# Recognition of a Bacillus DUF2750 protein by a minibinder

The starting design is a 69-residue minibinder that meets its target, a DUF2750 domain-containing protein from an unclassified Bacillus, with two strands, two helices and their adjoining loops. All structures and outcomes here are computational predictions, and none comes from an assay.

Target sequence: MNKKENEAIINQEPHIRYEYFVKKVCECEEVWILFKDSSAAIVDADGNTRFPFFPEKESAETFAVGSEFRAESIDMDNFINGWLKQMKIDGIKPSIFPNGKNMTIVEVDVLLRDLKKELESN

Starting binder sequence: GAIKNARLKRVRMTAEEYEKYLRDNVAFFGDLSEEEKRELIRRAKDKMEERAKKNPDGKVDVLITVAAP

Predicted complex (target, then binder):
Amino acid sequence: MNKKENEAIINQEPHIRYEYFVKKVCECEEVWILFKDSSAAIVDADGNTRFPFFPEKESAETFAVGSEFRAESIDMDNFINGWLKQMKIDGIKPSIFPNGKNMTIVEVDVLLRDLKKELESN
Amino acid sequence: GAIKNARLKRVRMTAEEYEKYLRDNVAFFGDLSEEEKRELIRRAKDKMEERAKKNPDGKVDVLITVAAP
């Protein structure tokens, strides 16, 4: 992916970035996380813990610039059947494509439905 | 890293253990000062402490990543 395209998508509105996330992870069949000793958490202003997910390595790296976290991928099967399933059980919502300013916090069932629809359309 | 097949595991923690986990594993949102980072972790700990008070063992469930075999 070229840098101008990455910079443009990062600055788009959260709902546009969410749609891009769904398309991109289904295309590449992998999801990007931030990792050090465990997967990074985000804490919002209310003290709620979220797990961030990114469509591409560069997007994750841009978010983590200056930190000790590195971008790592998990495959789509593990994301859907492992991570999202467990997060739903524990009431933890994913943070989709944060950009340092905002993010989409989504219900796990909504994200699963959108992912399955995208996978079926191709 | 060998985390392609990593999975989430539920671990029971006190609020103090959770605070330590966060200090080691939070990705901060935006350009925060060190004071602001400490404040966010304090808020997260306080929220978990409130939850822990409702449990007989004084602990809460925390999701962490483990490497899969």

On the binder's strands, Leu8 and Leu63 lie against a patch formed by target Phe51, Trp83, Gln86 and Met87. Nearby, binder Arg10 makes a salt bridge with target Asp90, and binder Thr65 hydrogen-bonds to target Ser38 and Ser39. The binder's N-terminal loop reaches target Phe35, Glu72 and Asn78, while the loop between its helices pairs with the backbone of target Ala41 and extends toward target Phe63. The helices add contacts along target residues 36–49.

Each mutant is compared with the baseline, the best design up to that point.

## 1. Leu63→Glu

Leu63→Glu is predicted to be strongly deleterious and is discarded. From the binder's second strand, the leucine contacts target Phe51, Gln86, Met87, Asp90 and Ile92. The mutant cannot be placed on the target with confidence, so its contacts are unknown. A carboxylate would probably pay heavily for shedding water among these largely nonpolar groups, especially beside an aspartate.

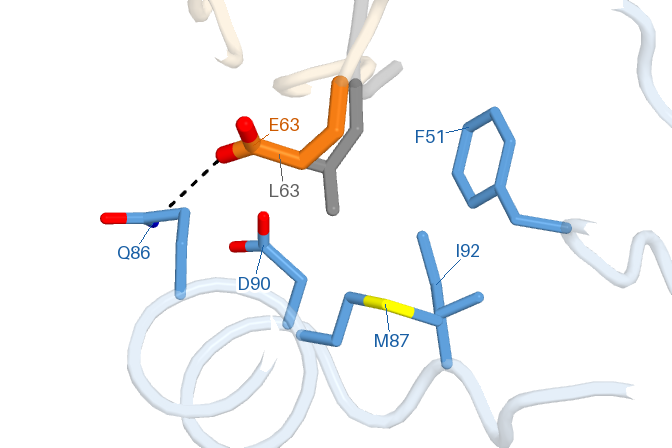
Leu63→Glu near target Phe51, Gln86, Met87, Asp90 and Ile92, with the old side chain in gray, the new one in orange and target residues in blue. The close-ups each come from a single predicted structure, whose polar contacts are dashed; the text follows the consensus of the predictions, so the two can differ.

## 2. Gly1→Ser

The Gly1→Ser mutant outperforms the starting design in silico and becomes the baseline. At the binder's N-terminus, glycine only grazes target Glu72, and serine has no persistent partner. The contacts leave this gain unexplained.

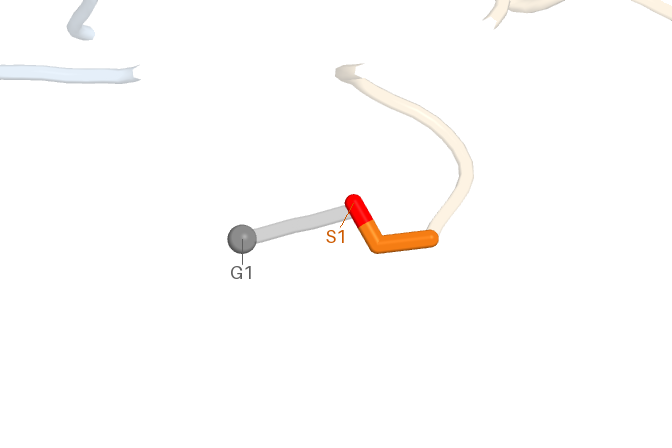
Gly1→Ser, with the old binder overlaid on the new pose and no target residue near enough to show.

## 3. Tyr18→Phe

Tyr18→Phe, in the binder's first helix, is predicted to strengthen binding and is carried forward. Tyrosine hydrogen-bonds to target Thr49, whereas phenylalanine, lacking the hydroxyl, simply rests against it. Binder Leu22 also gains contact with target Val43. A hydrogen bond must repay the cost of taking its partners out of water, and nonpolar packing may be the better bargain here.

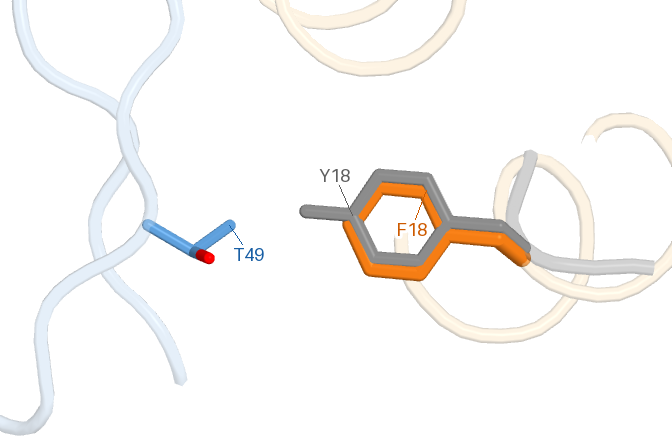
Tyr18→Phe beside target Thr49.

## 4. Ile3→His

With Ile3→His, the design underperforms in silico, and the baseline stands. In the binder's N-terminal loop, isoleucine lies against target Phe35 and Glu72; histidine instead hydrogen-bonds to target Asp75. Binder Thr65 gains contact with target Ser39, but hydrogen bonds are lost from binder Lys4 to target Asn78 and from binder Asn25 and Thr65 to target Ser38. The new polar link apparently cannot offset these losses.

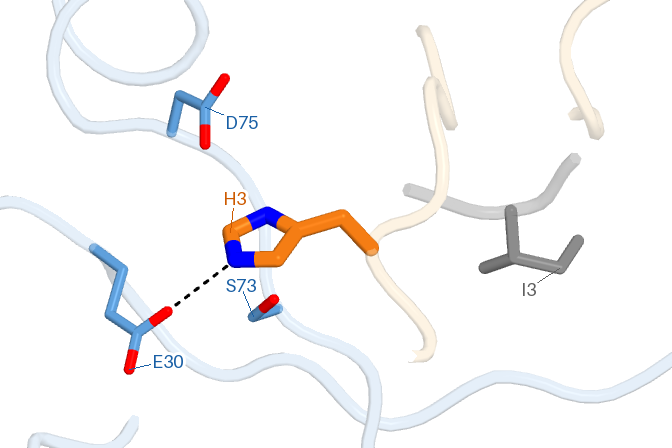
Ile3→His with target Glu30, Ser73 and Asp75, the old binder overlaid on the new pose.

## 5. Ala27→Leu

Ala27→Leu is predicted to stabilize the complex and joins the baseline. In the loop between the binder's helices, alanine makes a backbone hydrogen bond with target Ala41 and touches target Phe69. Leucine preserves both interactions and also reaches target Ala40, Phe63 and Ala64. It seems to fill nonpolar space that a methyl group leaves empty, outweighing a lost hydrogen bond from binder Asn25 to the backbone of target Ser38.

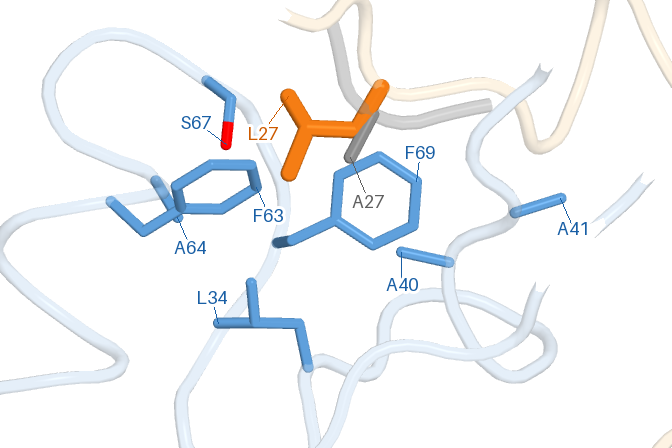
Ala27→Leu among target Leu34, Ala40, Ala41, Phe63, Ala64, Ser67 and Phe69.

## 6. Phe29→Leu

The edit Phe29→Leu, in the same binder loop, is predicted to be beneficial and is kept. Phenylalanine contacts target Ile42, Phe63, Gly100 and Met103. Leucine retains target Phe63 and Met103 and trades the others for Lys101 and Asn102, while binder Leu27 loses touch with target Ala64. The smaller, branched side chain may fit this target loop more comfortably than a rigid ring.

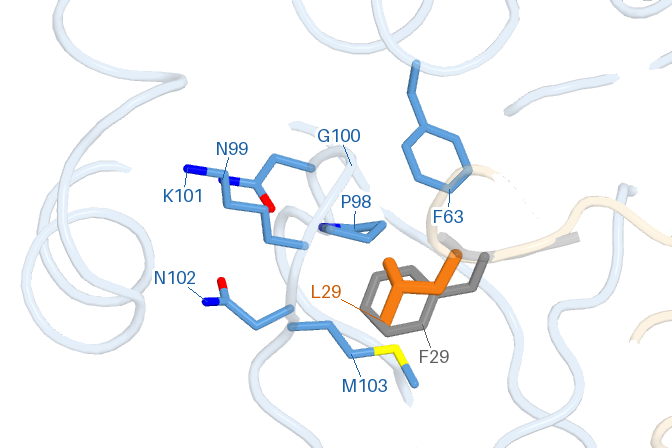
Phe29→Leu beside target Phe63 and the target loop from Pro98 to Met103.

## 7. Arg43→Lys

Arg43→Lys is predicted to be neutral and is not adopted. From the binder's second helix, either side chain hydrogen-bonds to the backbone of target Ala45. Lysine adds contact with target Asp46 and Gly47, while binder Leu29 loses target Met103. Both long, positively charged donors appear adequate.

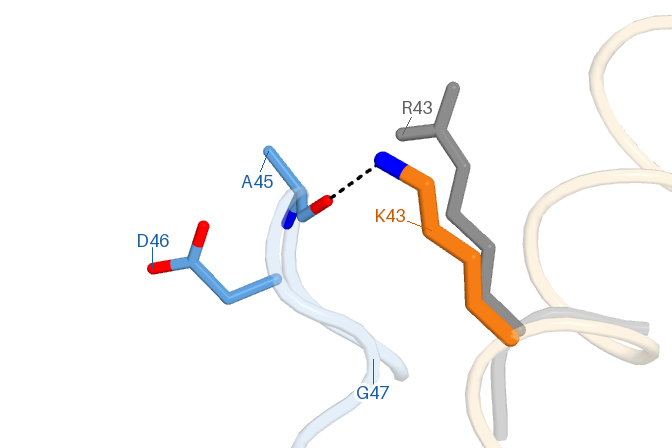
Arg43→Lys near target Ala45, Asp46 and Gly47.

## 8. Ile64→Val

In silico, the Ile64→Val mutant performs about as well as the baseline, which stays in place. Both residues, on the binder's second strand, merely brush target Ser38, and binder Arg10 gains some packing against target Asp90. Both are β-branched and suit a strand, so removing one carbon plausibly matters little.

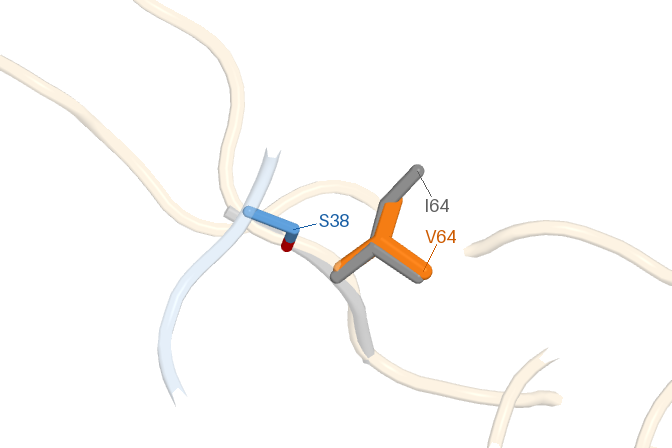
Ile64→Val near target Ser38.

## 9. Arg7→Phe

Arg7→Phe is predicted to weaken binding and is dropped. On the binder's first strand, arginine skims target Trp83, and phenylalanine finds no lasting contact. So small a difference does not explain the decline, although exchanging a charge for a nonpolar ring could affect the binder itself.

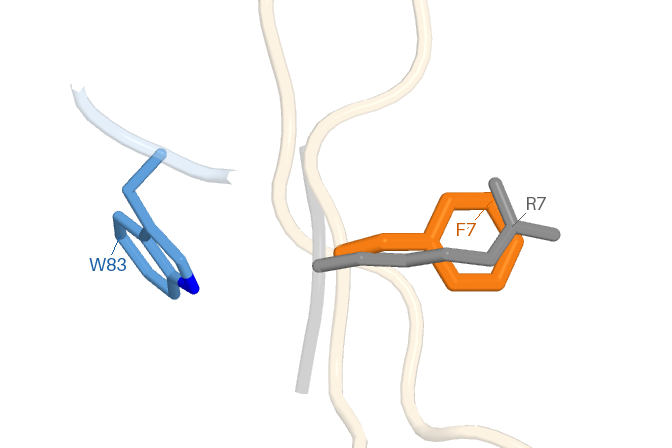
Arg7→Phe near target Trp83.

## 10. Ala15→Pro

Ala15→Pro makes no clear difference in silico, so alanine remains. Neither residue consistently engages the target, though binder Leu29 loses contact with target Met103. Proline often disrupts helices, but this position lies near the start of the binder's first helix, where it is usually easier to accommodate.

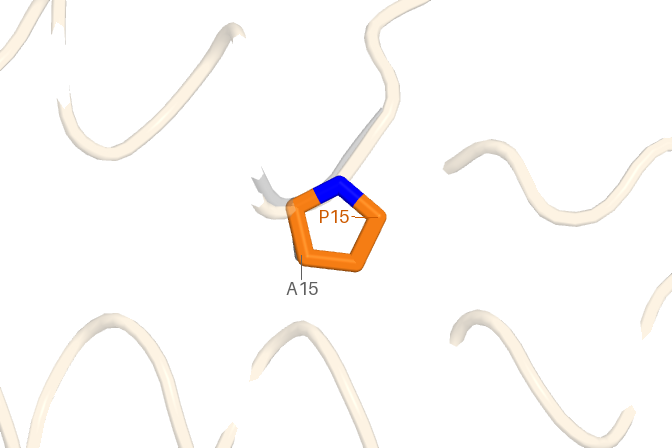
Ala15→Pro, with no target residue within drawing distance.

## 11. Leu8→Gln

The Leu8→Gln mutant underperforms in silico and is set aside. From the binder's first strand, leucine contacts target Phe51, Trp83, Gln86 and Met87; glutamine keeps only Trp83. Binder Thr65 also loses its packing with target Ser38 and its hydrogen bond to the backbone of target Ser39. A polar amide appears poorly matched to this patch, even though binder Asp61 no longer sits close to the like charge of target Asp90.

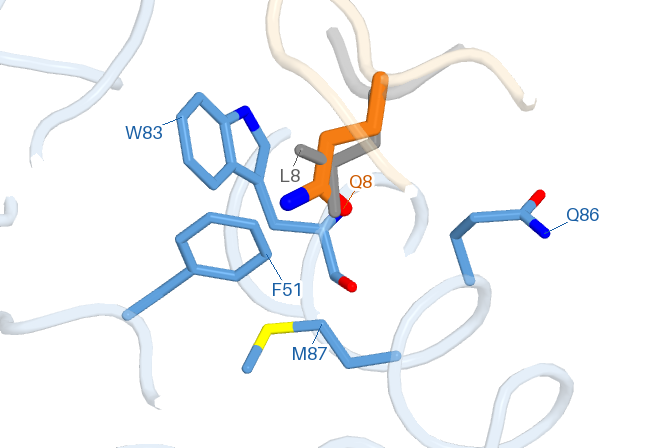
Leu8→Gln facing target Phe51, Trp83, Gln86 and Met87.

## 12. Thr65→Ile

Thr65→Ile is predicted to destabilize the complex severely, and threonine stays. On the binder's second strand, threonine nestles among target Phe35, Ser38, Ser39 and Trp83. Isoleucine keeps most of that packing and the backbone hydrogen bond to target Ser38, but has no hydroxyl to bond with the backbone of target Ser39. Binder Leu8 also loses target Phe51 and Met87, and binder Tyr21 loses its packing with target Ser38. The site seems to need a compact polar group, and extra bulk may displace neighboring contacts.

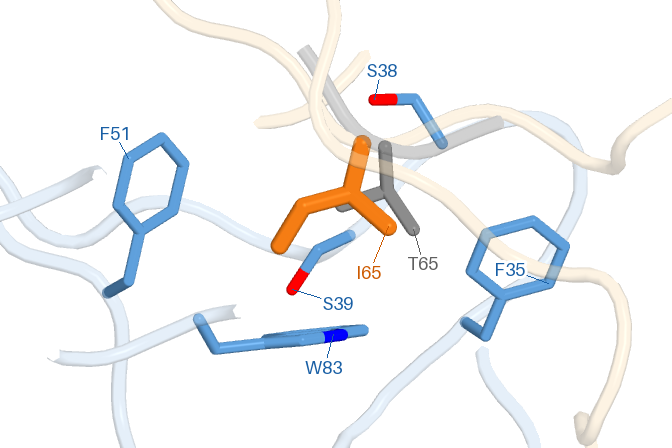
Thr65→Ile among target Phe35, Ser38, Ser39, Phe51 and Trp83.

## 13. Ile3→Asn

Ile3→Asn is predicted to be deleterious and is not retained. Asparagine still contacts target Phe35 and Glu72 from the binder's N-terminal loop. Binder Thr65 loses its hydrogen bond to the backbone of target Ser39, and binder Asp61 is no longer close to target Asp90. Since histidine also falls short, a nonpolar side chain probably suits this position beside an aromatic ring better than a polar one.

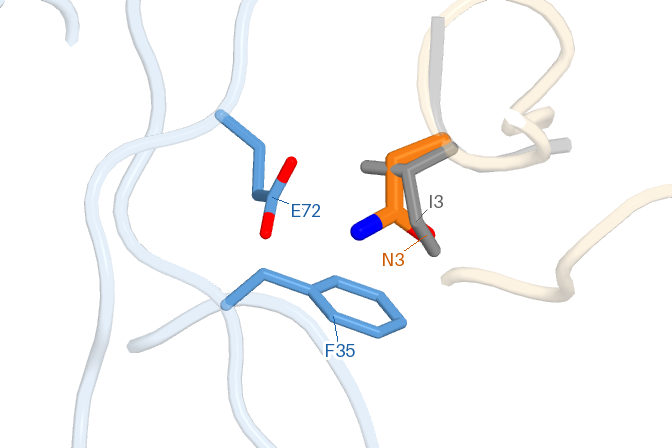
Ile3→Asn beside target Phe35 and Glu72.

## 14. Lys4→Asn

For Lys4→Asn, the prediction is sharply weaker binding, and the edit is rejected. In this baseline, the binder's loop lysine only lightly touches target Ser73, Ile74, Asp75 and Asn78; asparagine does the same with the first three. Farther away, binder Leu8, Tyr21 and Leu40 lose packing with target Met87, Ser38 and Val43, respectively. Removing a positive charge near an aspartate may contribute, but the local contacts do not account for so large an effect.

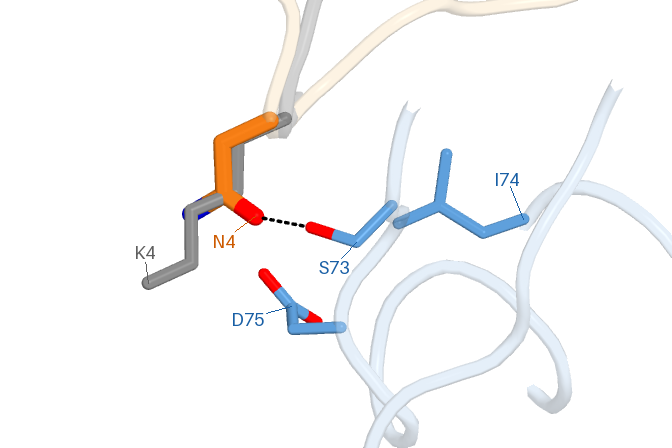
Lys4→Asn near target Ser73, Ile74 and Asp75.

## 15. Val26→Ile

Val26→Ile is predicted to leave binding essentially unchanged and is not carried forward. In the loop between the binder's helices, valine grazes target Ala41, Val43 and Phe69, whereas isoleucine settles against Val43. Meanwhile, binder Leu29, Leu40 and Ala44 lose contact with target Met103, Ala45 and Gly47, respectively. The local gain and these losses may cancel.

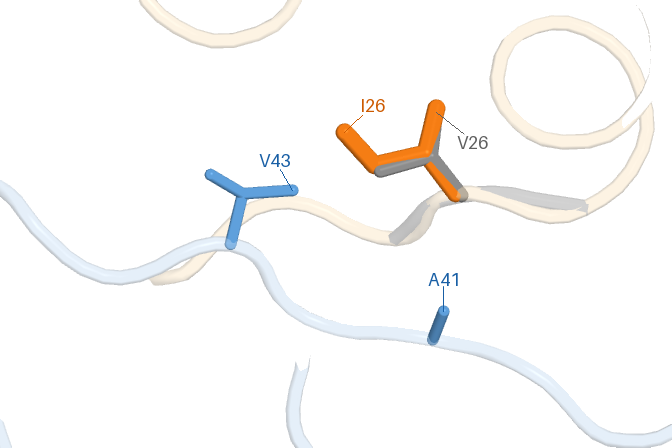
Val26→Ile beside target Ala41 and Val43.

## 16. Tyr21→His and Ile64→Val

Together, Tyr21→His and Ile64→Val are predicted to strengthen binding, and both enter the baseline. In the binder's first helix, tyrosine lies against target Ser38 and hydrogen-bonds to it, while histidine makes only glancing contact. Binder position 64 remains at the fringe of the same serine, and binder Thr65 gains a hydrogen bond to target Ser39.

Ile64→Val alone is neutral on the same baseline, which points to histidine or to the combination. The smaller ring may let the target's serine loop settle against binder Thr65, but the histidine edit is not tested alone.

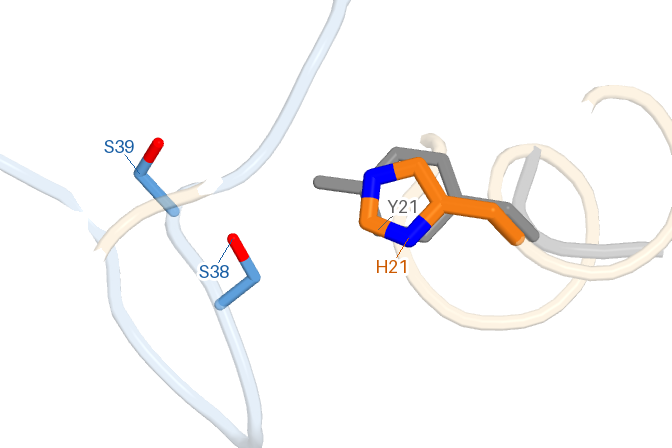
Tyr21→His and Ile64→Val near target Ser38 and Ser39.

## 17. Arg10→Tyr

The Arg10→Tyr mutant underperforms by a wide margin in silico, leaving the baseline intact. Arginine, on the binder's first strand, forms a salt bridge with target Asp90. Tyrosine contacts and hydrogen-bonds to both target Gln86 and Asp90, but supplies no countercharge. Binder Lys47 also loses contact with target Asp46 and Asn48, and binder Asp61 is no longer near target Asp90. Neutral hydrogen bonds seem a poor substitute for this ion pair.

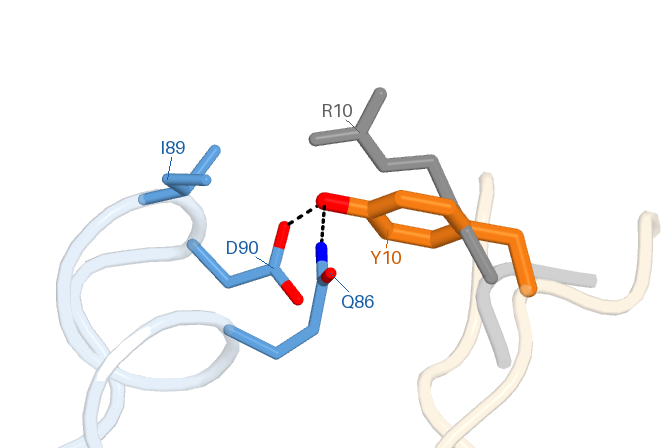
Arg10→Tyr facing target Gln86, Ile89 and Asp90.

## 18. Ala6→Leu

Ala6→Leu is neutral in the predictions and is left out. Both residues make backbone hydrogen bonds from the binder's N-terminal loop to target Asn78 and Trp83. Leucine additionally reaches target Phe35 and Glu72, but binder Ile3 loses those same partners, and binder Lys4 loses its backbone hydrogen bond to target Asn78. One nonpolar side chain appears simply to take over from another.

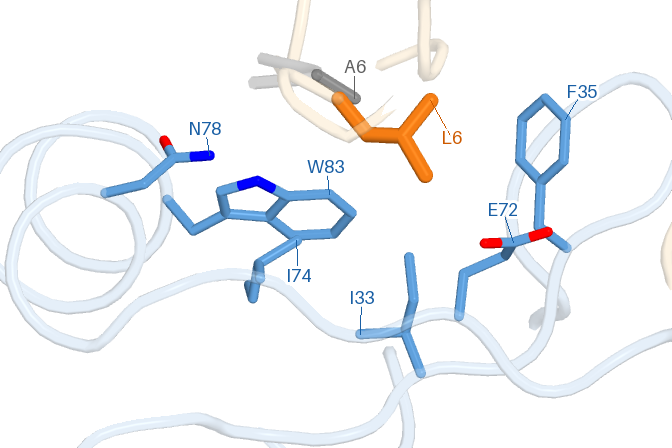
Ala6→Leu among target Ile33, Phe35, Glu72, Ile74, Asn78 and Trp83.

## The resulting design

The best design is mutant 16, which carries Gly1→Ser, Tyr18→Phe, Tyr21→His, Ala27→Leu, Phe29→Leu and Ile64→Val. It far outperforms the starting design in silico, and its interface is modelled with confidence.

Final binder sequence: SAIKNARLKRVRMTAEEFEKHLRDNVLFLGDLSEEEKRELIRRAKDKMEERAKKNPDGKVDVLVTVAAP

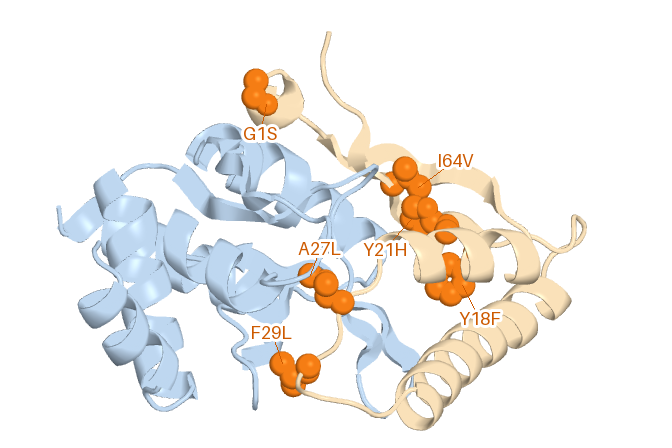
The whole final complex, with the target in pale blue, the binder in pale orange and side chains that differ from the start as orange spheres.

## What this target wants from a binder

The predictions favor nonpolar side chains, here leucines, at binder positions 8 and 63, covering the patch around target Phe51 and Met87. Beside them, they favor a positive charge at binder position 10 for target Asp90, and a compact hydroxyl-bearing residue at binder position 65 for target Ser38 and Ser39.

Binder Leu27 and Leu29 suit the surface around target Phe63, one replacing a smaller residue and the other a larger. Binder Phe18 is preferred to tyrosine against target Thr49, and binder Ile3 to polar alternatives near target Phe35. Either arginine or lysine serves at binder position 43. Binder Ser1, Lys4, Arg7 and the His21–Val64 pair are also favored, for less certain reasons.

The predictions argue most strongly against glutamate at binder position 63, isoleucine at 65, tyrosine at 10 and asparagine at 4. More generally, they discourage putting polar groups on the target's nonpolar patches, and they give little reward for a new contact that comes at the expense of an existing one.